# Antibody variants against a Bathyarchaeota Sm domain protein

A tyrosine on a β-strand, contacted by several heavy-chain residues, marks this binding site on an Sm domain-containing protein from unclassified Candidatus Bathyarchaeota. The binder is an antibody Fv. All structures here are models, and all effects on binding are computed from them rather than measured.

Target sequence: MLRLAAVAGRRFFEELGQLINKTVQVEDSEGKVLEGVLLGYDANSMSICLGDVKGEKGTKVHRVFVYGSTIARISASERPFNLEGLAERLERVFPNMVRLYADAGIIVVMDKIRVNESGIVEGSGPAADRVRDIYERFISETA

Starting design: VH: QVQLVQSGAEVKKPGSSVKVSCKASGGTFNVDTIHWVRQAPGQGLEWIGRILLIFDDTNYNQKFKGRATITADKSTSTAYMELSSLRSEDTAVYYCARVVQKLPYSTAYWGQGTLVTVSS VL: QIQLTQSPSSLSASVGDRVTITCSASSSDIYIYWYQQKPGKAPKAWIYYTNKLQSGVPSRFSGSGSGTDYTLTISSLQPEDFATYYCQQMYERPSTFGGGTKVEIK

Backbone model:
Amino acid sequence: MLRLAAVAGRRFFEELGQLINKTVQVEDSEGKVLEGVLLGYDANSMSICLGDVKGEKGTKVHRVFVYGSTIARISASERPFNLEGLAERLERVFPNMVRLYADAGIIVVMDKIRVNESGIVEGSGPAADRVRDIYERFISETA
Amino acid sequence: QVQLVQSGAEVKKPGSSVKVSCKASGGTFNVDTIHWVRQAPGQGLEWIGRILLIFDDTNYNQKFKGRATITADKSTSTAYMELSSLRSEDTAVYYCARVVQKLPYSTAYWGQGTLVTVSS
Amino acid sequence: QIQLTQSPSSLSASVGDRVTITCSASSSDIYIYWYQQKPGKAPKAWIYYTNKLQSGVPSRFSGSGSGTDYTLTISSLQPEDFATYYCQQMYERPSTFGGGTKVEIK
């Protein structure tokens, strides 16, 4: 039987877990901000591991462990969807049949299958099924 | 051979309107995106909006909301940009650009520009 | 709206110099398009998808970048390269341009 507190705690760690392998900003208790890839966290201490952290003068720090007691907040900015990357994947399967409308956020395959960041929005049949498979794989590799 | 030929320079008074044309030749007008971009004297490039005929879609920079109208005539392969309630700050060279992103390539073809001068 | 900040706004260089122009974006991991514009002329497409050269662009030009920081580099400046260079993004409306970088003869 789930209690309200247990459901709330589960959602917190589900959201934090979705940021694994994503770029985050971590503000410490002194107001300093680190930016790096979230590699993991310890749920008991709320300590985290960051990768590829930007150092001073553009240097990269391979790993930074931040103790949970020093963390004030963790934030992640929304990123543009990599629509061009998806278009390149589609081009490999549908050569010379892929148009990108970057400022509209749309890819058109075979002049009839419309795809955006949410998936297929127009088109059906075997080609559309293939496009959907490519999209779903692309999303899973980038999540 | 893709070419974009724009209408000639215009001198306008404040409060009036201007309509610049952009005739496309070569390529497929109905599936391309036509963008409008302006450049004030000595300044950078500023995006006005675009028309995308395949989806019957237009989109505008919010800065020009209510003043800019982009249209096209498929039978003549000509796009138009009309700017109303002109001010001296609208003095600029106005460009159309045809953007083509057919994988693996992306390119843009620009018209020669149309100087619009707004003076009292 | 994604803001693009180019630096420097202008530079003076000699033929043969290595020139680097930066374009900093307010959003991470976007694609940048570069244009060359000579005085009195329309811009020309120069680099697309951050790092791919348009047909006819000399190999001394290169584009690179990731995250928020993007560059256009000329390895050995030639007389025909004196121009203004603009970066652009097209993934978020409105499409935006950087302020431009004017490359002048020293």

Binder residues carry HC (heavy chain) or LC (light chain), and residues without a prefix belong to the target. Numbering is sequential along each chain and follows no antibody scheme.

At the start, the tyrosine, Y101, lies against HC L52, HC I54 and HC F55. CDR-H3 makes backbone hydrogen bonds with strand residues V98 and L100, while salt bridges join HC D32 to R99 and HC R50 to D103. Each mutant is made from the running best, initially the starting design, and compared with it.

## 1. HC R50N

Quick pass on HC R50N: it seems to hurt predicted binding. In CDR-H2, the arginine lies against D103 and forms a salt bridge with it. Asparagine is shorter and uncharged, so it may leave that carboxylate without a partner. The mutant cannot be placed reliably on the target, however, and its contacts are unknown.

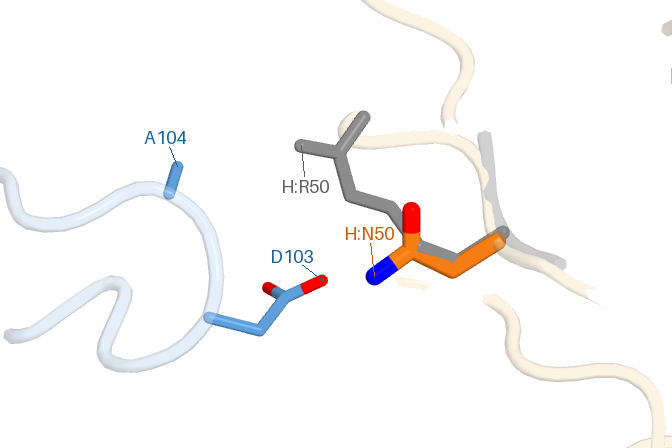
HC R50N near target D103 and A104, laid onto the earlier design's pose, with the old side chain gray, the new one orange and target residues blue. These views use one predicted model apiece and draw its polar contacts as dashes; the description keeps to bonds found in a majority of the models.

## 2. LC Y31R

Consider LC Y31R. Relative to the running best, predicted affinity is neither raised nor lowered. The CDR-L1 tyrosine hydrogen-bonds to N82 and rests on helix residue E84, whereas arginine forms a salt bridge with E84.

The pose shifts, and HC K102 gains a hydrogen bond to the N96 backbone. Meanwhile HC Q101 loses its bond to A102, LC D29 its salt bridge with R79, and LC Y49 its contact with L100. Gains and losses plausibly cancel, and the starting design stays.

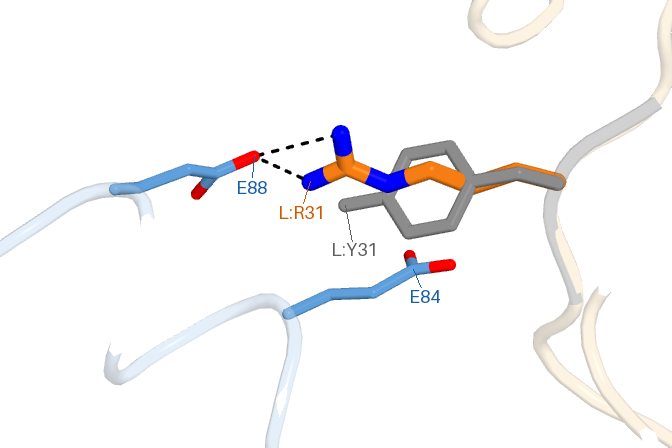
LC Y31R with target E84 and E88, the old binder laid onto the new pose.

## 3. HC Q101L/LC Y91T

Predicted binding verdict for HC Q101L/LC Y91T: steady. In CDR-H3, leucine keeps the backbone hydrogen bond with L100 but gives up glutamine's packing there and its bond to the A102 backbone. In CDR-L3, a tyrosine that only grazes the target becomes a threonine bonded to D103, backbone to backbone.

As the pose moves, HC T33 meets Y101 and HC K102 bonds to N96, while HC R50, HC I54 and HC L103 each lose some packing. The separate effects of the mutations are unresolved, and neither is kept.

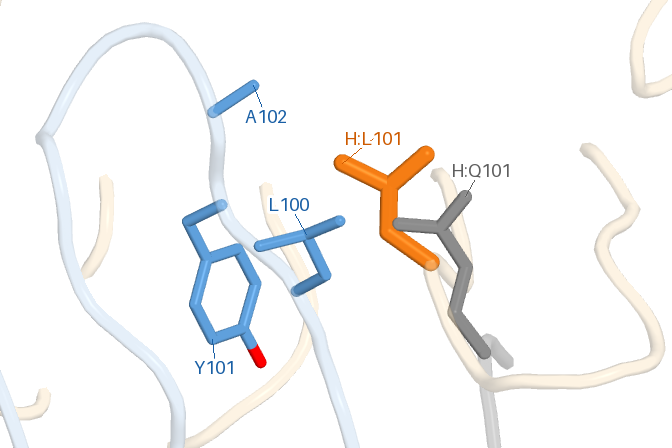
HC Q101L with target L100, Y101 and A102.

## 4. LC S27Y

With the running best as the baseline, LC S27Y leaves computed affinity about level. Like serine, tyrosine at this CDR-L1 position sits against P80. It adds a hydrogen bond to R79, but the salt bridge from LC D29 to R79 disappears. The target arginine appears simply to trade partners, and serine stays.

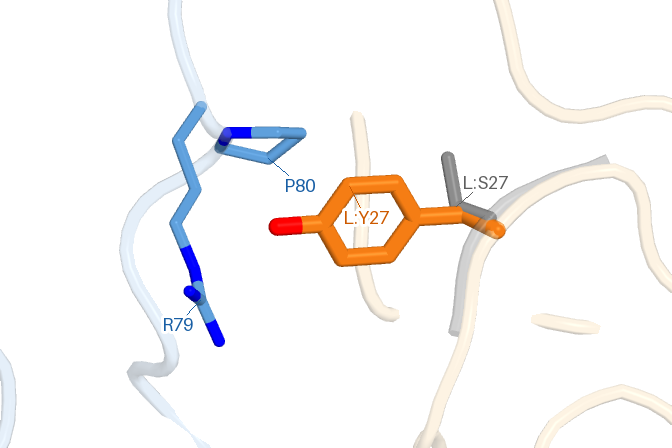
LC S27Y with target R79 and P80, the old binder laid onto the new pose.

## 5. LC R93N

The change is LC R93N, and the predicted verdict is destabilizing for binding. The CDR-L3 arginine hydrogen-bonds to the D103 backbone, whereas asparagine hardly reaches that residue. HC F55 also loses its packing against Y101 and V108. The long side chain may help hold the binder in position, so the mutation's cost could extend beyond its own loop.

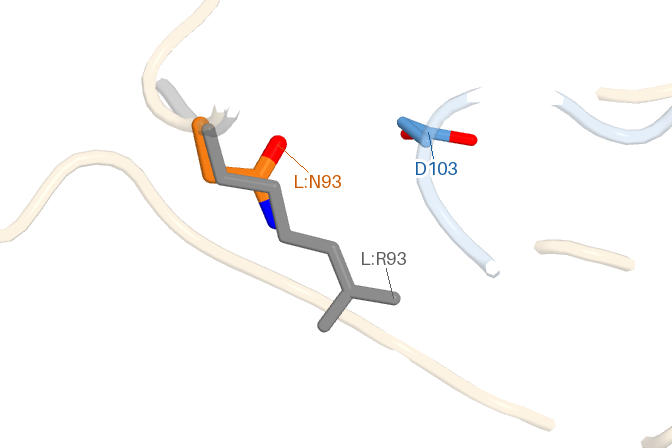
LC R93N with target D103, the old binder laid onto the new pose.

## 6. HC V31L

Quick pass on HC V31L: it seems binding-neutral in the model. At this CDR-H1 position, both valine and leucine lean on R99 and make a backbone hydrogen bond to Y101. The extra carbon finds no new partner, and valine is retained.

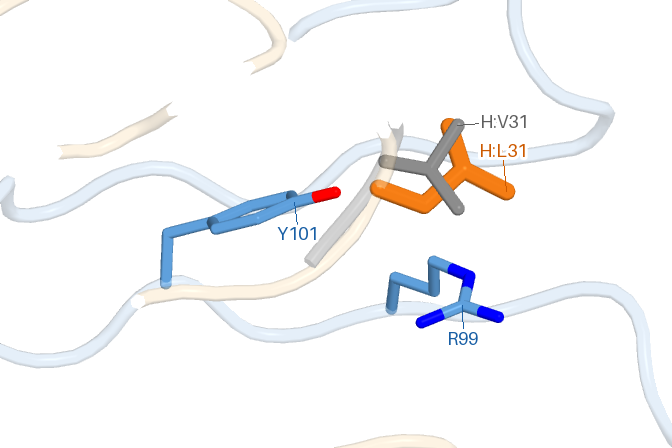
HC V31L with target R99 and Y101.

## 7. HC Q101Y

Consider HC Q101Y. Expected affinity falls below that of the running best. Glutamine fits against L100 and hydrogen-bonds to the backbones of L100 and A102. The tyrosine mutant yields no dependable pose for comparison. Since leucine is tolerated in mutant 3, albeit alongside another mutation, the bulk of the ring is a likelier problem than the loss of the amide.

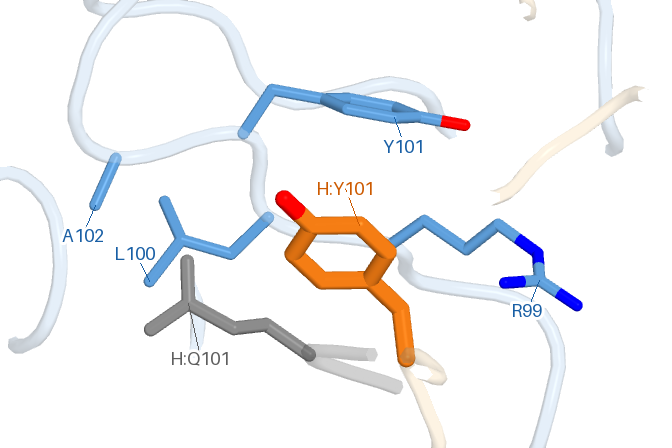
HC Q101Y laid onto the earlier design's pose, with target R99, L100, Y101 and A102.

## 8. HC T33P/HC L103W

Against the running best, HC T33P/HC L103W raises predicted affinity. In CDR-H1, proline settles against Y101, which threonine only brushes. In CDR-H3, tryptophan keeps leucine's contacts with A87, E91 and V98, including the backbone bond to V98. It also reaches E84, E88 and L100 and hydrogen-bonds to E88. HC K102 no longer rests on R99.

The broad indole, with its NH donor, seems well suited to a surface that combines nonpolar strand residues with helix glutamates. Neither mutation is tested alone, so the credit belongs to the pair. Both enter the running best.

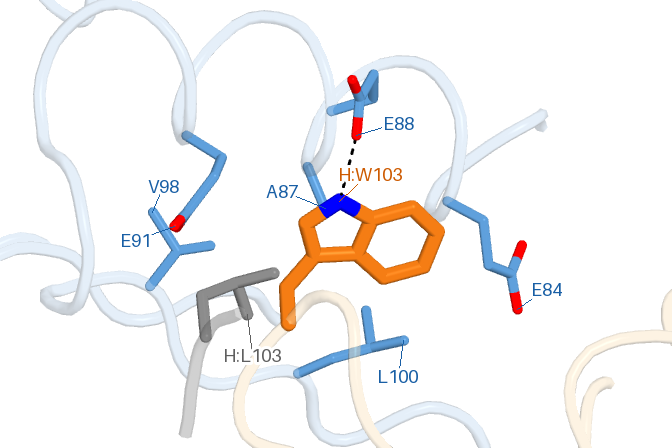
HC L103W with target E84, A87, E88, E91, V98 and L100.

## 9. LC Y31R

Predicted binding verdict for LC Y31R on this background: improved. Tyrosine now only lies against E84, and arginine keeps that packing while adding a salt bridge. HC V31 gains contact with R99, HC I54 moves from Y101 to V108, and HC K102 bonds to the N96 backbone. HC P33 loses its packing with Y101, and HC Q101 its backbone bond with L100.

Unlike in mutant 2, the tyrosine has no hydrogen bond to N82 to surrender, which may explain the different outcome. The arginine is carried forward.

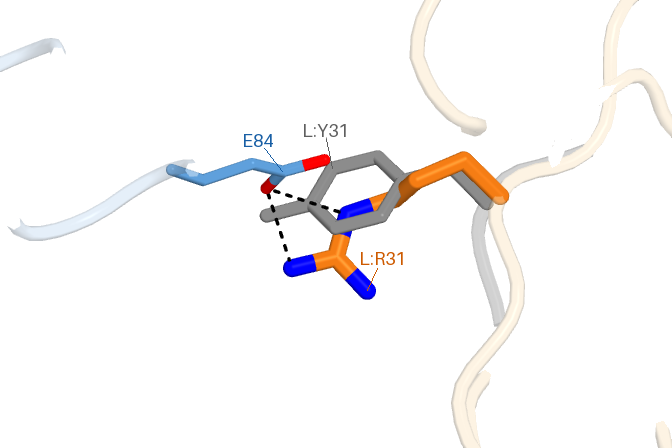
LC Y31R with target E84, the old binder laid onto the new pose.

## 10. HC Q101N/LC S28T

The change is HC Q101N/LC S28T, and the computed verdict is neutral for binding. HC Q101 now only skims the strand from V98 to Y101, as does asparagine. In CDR-L1, neither serine nor threonine makes lasting contact. HC P33 regains its packing with Y101 without evident benefit, and the pair is set aside.

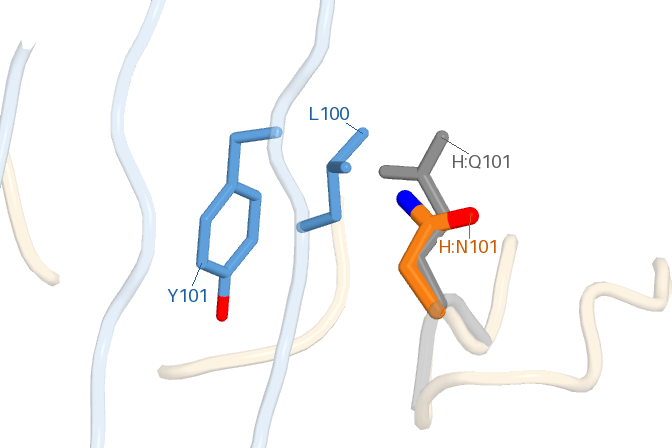
HC Q101N with target L100 and Y101, the old binder laid onto the new pose.

## 11. HC V31A

Quick pass on HC V31A: modelled binding seems unchanged. Alanine preserves the contact with R99 and the backbone bond to Y101, although HC I54 slips off V108. Taken with mutant 6, this suggests that the backbone matters more here than side-chain size. Valine stays.

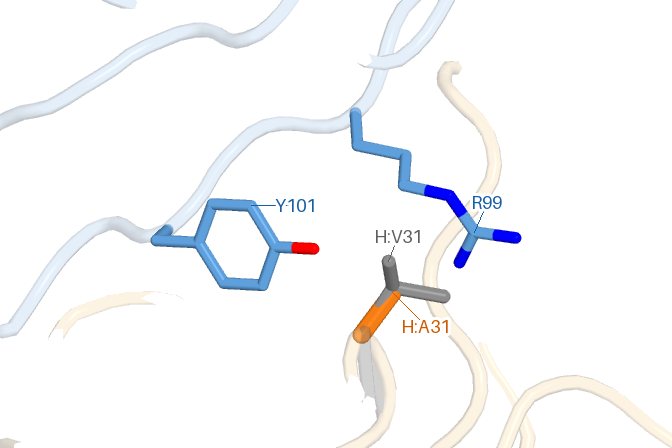
HC V31A with target R99 and Y101.

## 12. LC S28D

Consider LC S28D. Predicted affinity remains about that of the running best. Neither serine nor aspartate engages the target consistently, so the added charge apparently has little to act on. The mutation is not kept.

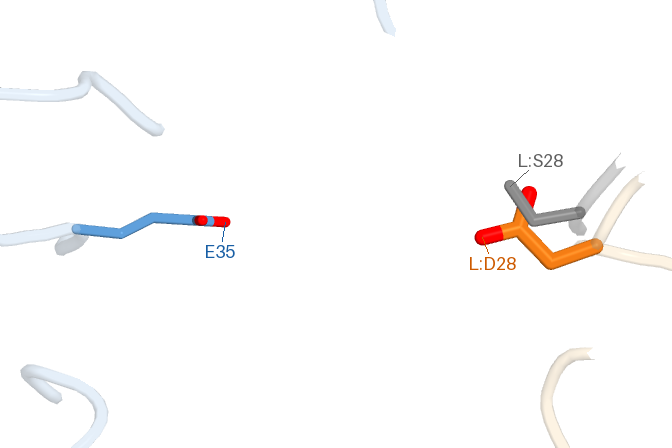
LC S28D with target E35.

## 13. HC P104Q

Computed binding verdict for HC P104Q: steady. Glutamine in CDR-H3 lies against E91, which proline scarcely meets. HC K102 shifts its packing from N96 to R99, LC R31 loses its salt bridge with E84, and LC Y91 comes away from A102. These losses may offset the new contact, and proline remains.

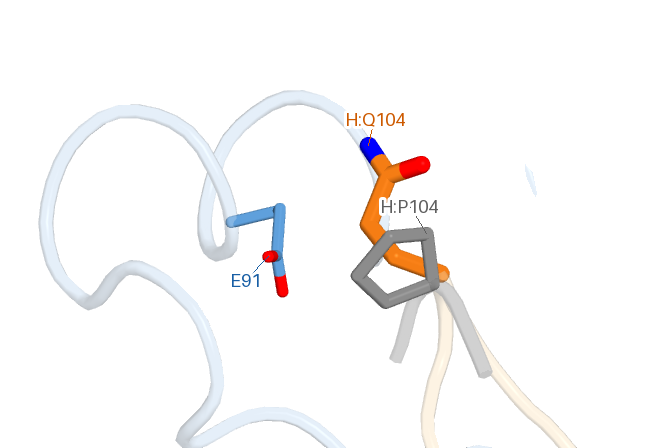
HC P104Q with target E91, the old binder laid onto the new pose.

## 14. HC R50L

With the running best as the reference, HC R50L keeps expected affinity at baseline. Leucine gives up the salt bridge with D103 and makes only glancing contact. LC R93, however, switches from a bond with the D103 backbone to a salt bridge with its side chain.

That compensation may explain the contrast with mutant 1, though both the replacement and the background differ. HC R50 is retained.

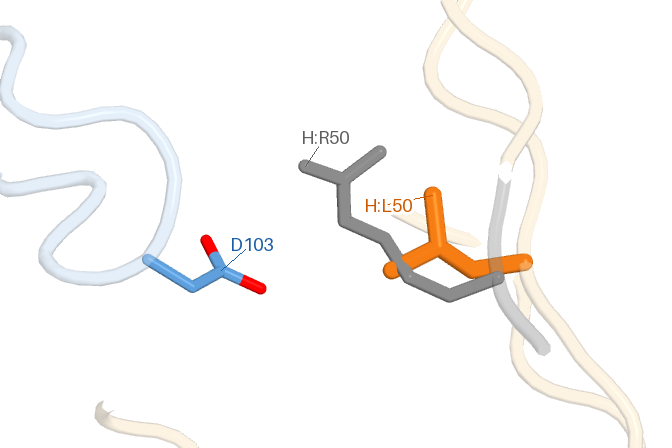
HC R50L with target D103.

## 15. HC F55L

The change is HC F55L, and the predicted verdict is stabilizing for binding. The CDR-H2 phenylalanine contacts Y101, A104, I106, V108 and R114, of which leucine keeps Y101, I106 and R114. Its neighbor HC I54 leaves V108 and settles against Y101 and D111.

The smaller side chain touches less of the target but may let the loop as a whole sit better. Leucine joins the running best.

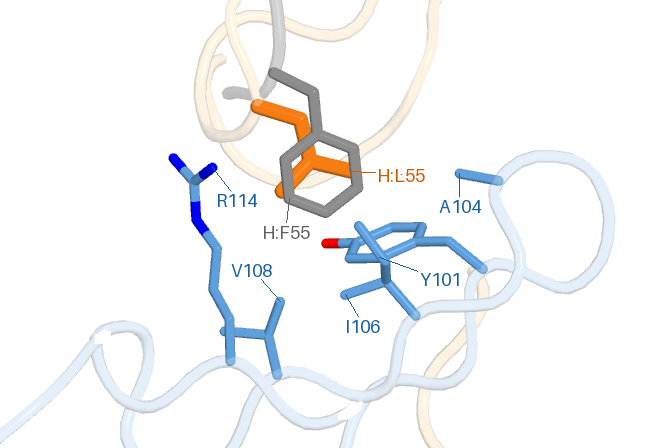
HC F55L with target Y101, A104, I106, V108 and R114.

## 16. HC V31I/HC L55F

Quick pass on HC V31I/HC L55F: it seems to weaken predicted binding. Isoleucine keeps valine's contacts and adds D111, while phenylalanine recovers V108. HC I54, though, loses both Y101 and D111.

This largely reverses the changes in mutant 15, making phenylalanine the likely cause, although a contribution from isoleucine cannot be excluded. Neither mutation is kept.

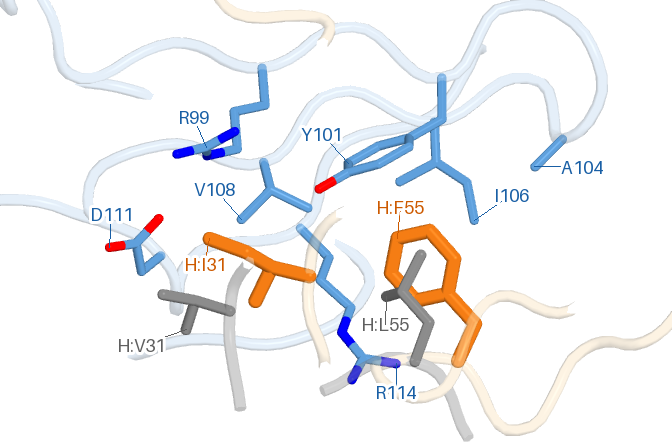
HC V31I/HC L55F with target R99, Y101, A104, I106, V108, D111 and R114.

## The overall best

Mutant 15 is the best design, carrying HC T33P/HC F55L/HC L103W/LC Y31R. Its predicted binding is far better than that of the start, and its interface is modelled with confidence.

Final design: VH: QVQLVQSGAEVKKPGSSVKVSCKASGGTFNVDPIHWVRQAPGQGLEWIGRILLILDDTNYNQKFKGRATITADKSTSTAYMELSSLRSEDTAVYYCARVVQKWPYSTAYWGQGTLVTVSS VL: QIQLTQSPSSLSASVGDRVTITCSASSSDIRIYWYQQKPGKAPKAWIYYTNKLQSGVPSRFSGSGSGTDYTLTISSLQPEDFATYYCQQMYERPSTFGGGTKVEIK

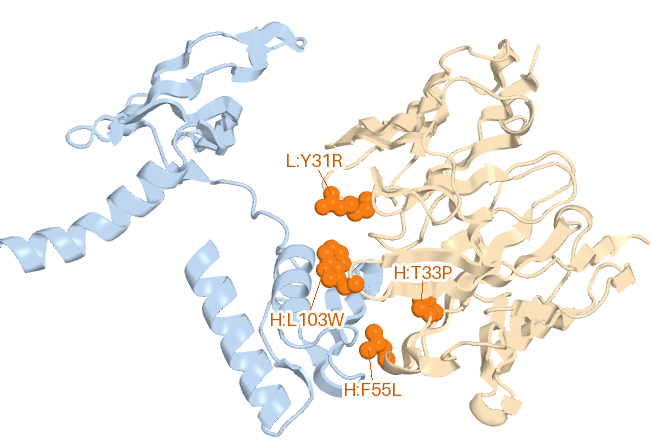
The whole final complex, with the target pale blue, the binder pale orange and side chains that differ from the start as orange spheres.

## What this target wants from a binder

Around Y101, the predictions favor a nonpolar, aliphatic cluster of HC P33, HC L52, HC I54 and HC L55, with leucine preferred to phenylalanine at the last position. Between the acidic helix and strand residues V98 and L100, they favor the large ring of HC W103, though its benefit is seen only together with HC P33.

Complementary charges complete the favored interface: LC R31 with E84, HC D32 with R99, and an arginine within reach of D103. HC R50 normally supplies that last salt bridge while LC R93 holds the D103 backbone. HC K102 adds a bond to the N96 backbone. HC position 31 accepts alanine, valine or leucine, and LC position 28 is indifferent to the mutations tried.

The predictions argue against tyrosine at HC position 101, against shortening LC R93 to asparagine, and against removing HC R50 unless another cation can take over. Above all, they favor mutations that fit with their neighbors, since a new contact often comes at the cost of one elsewhere.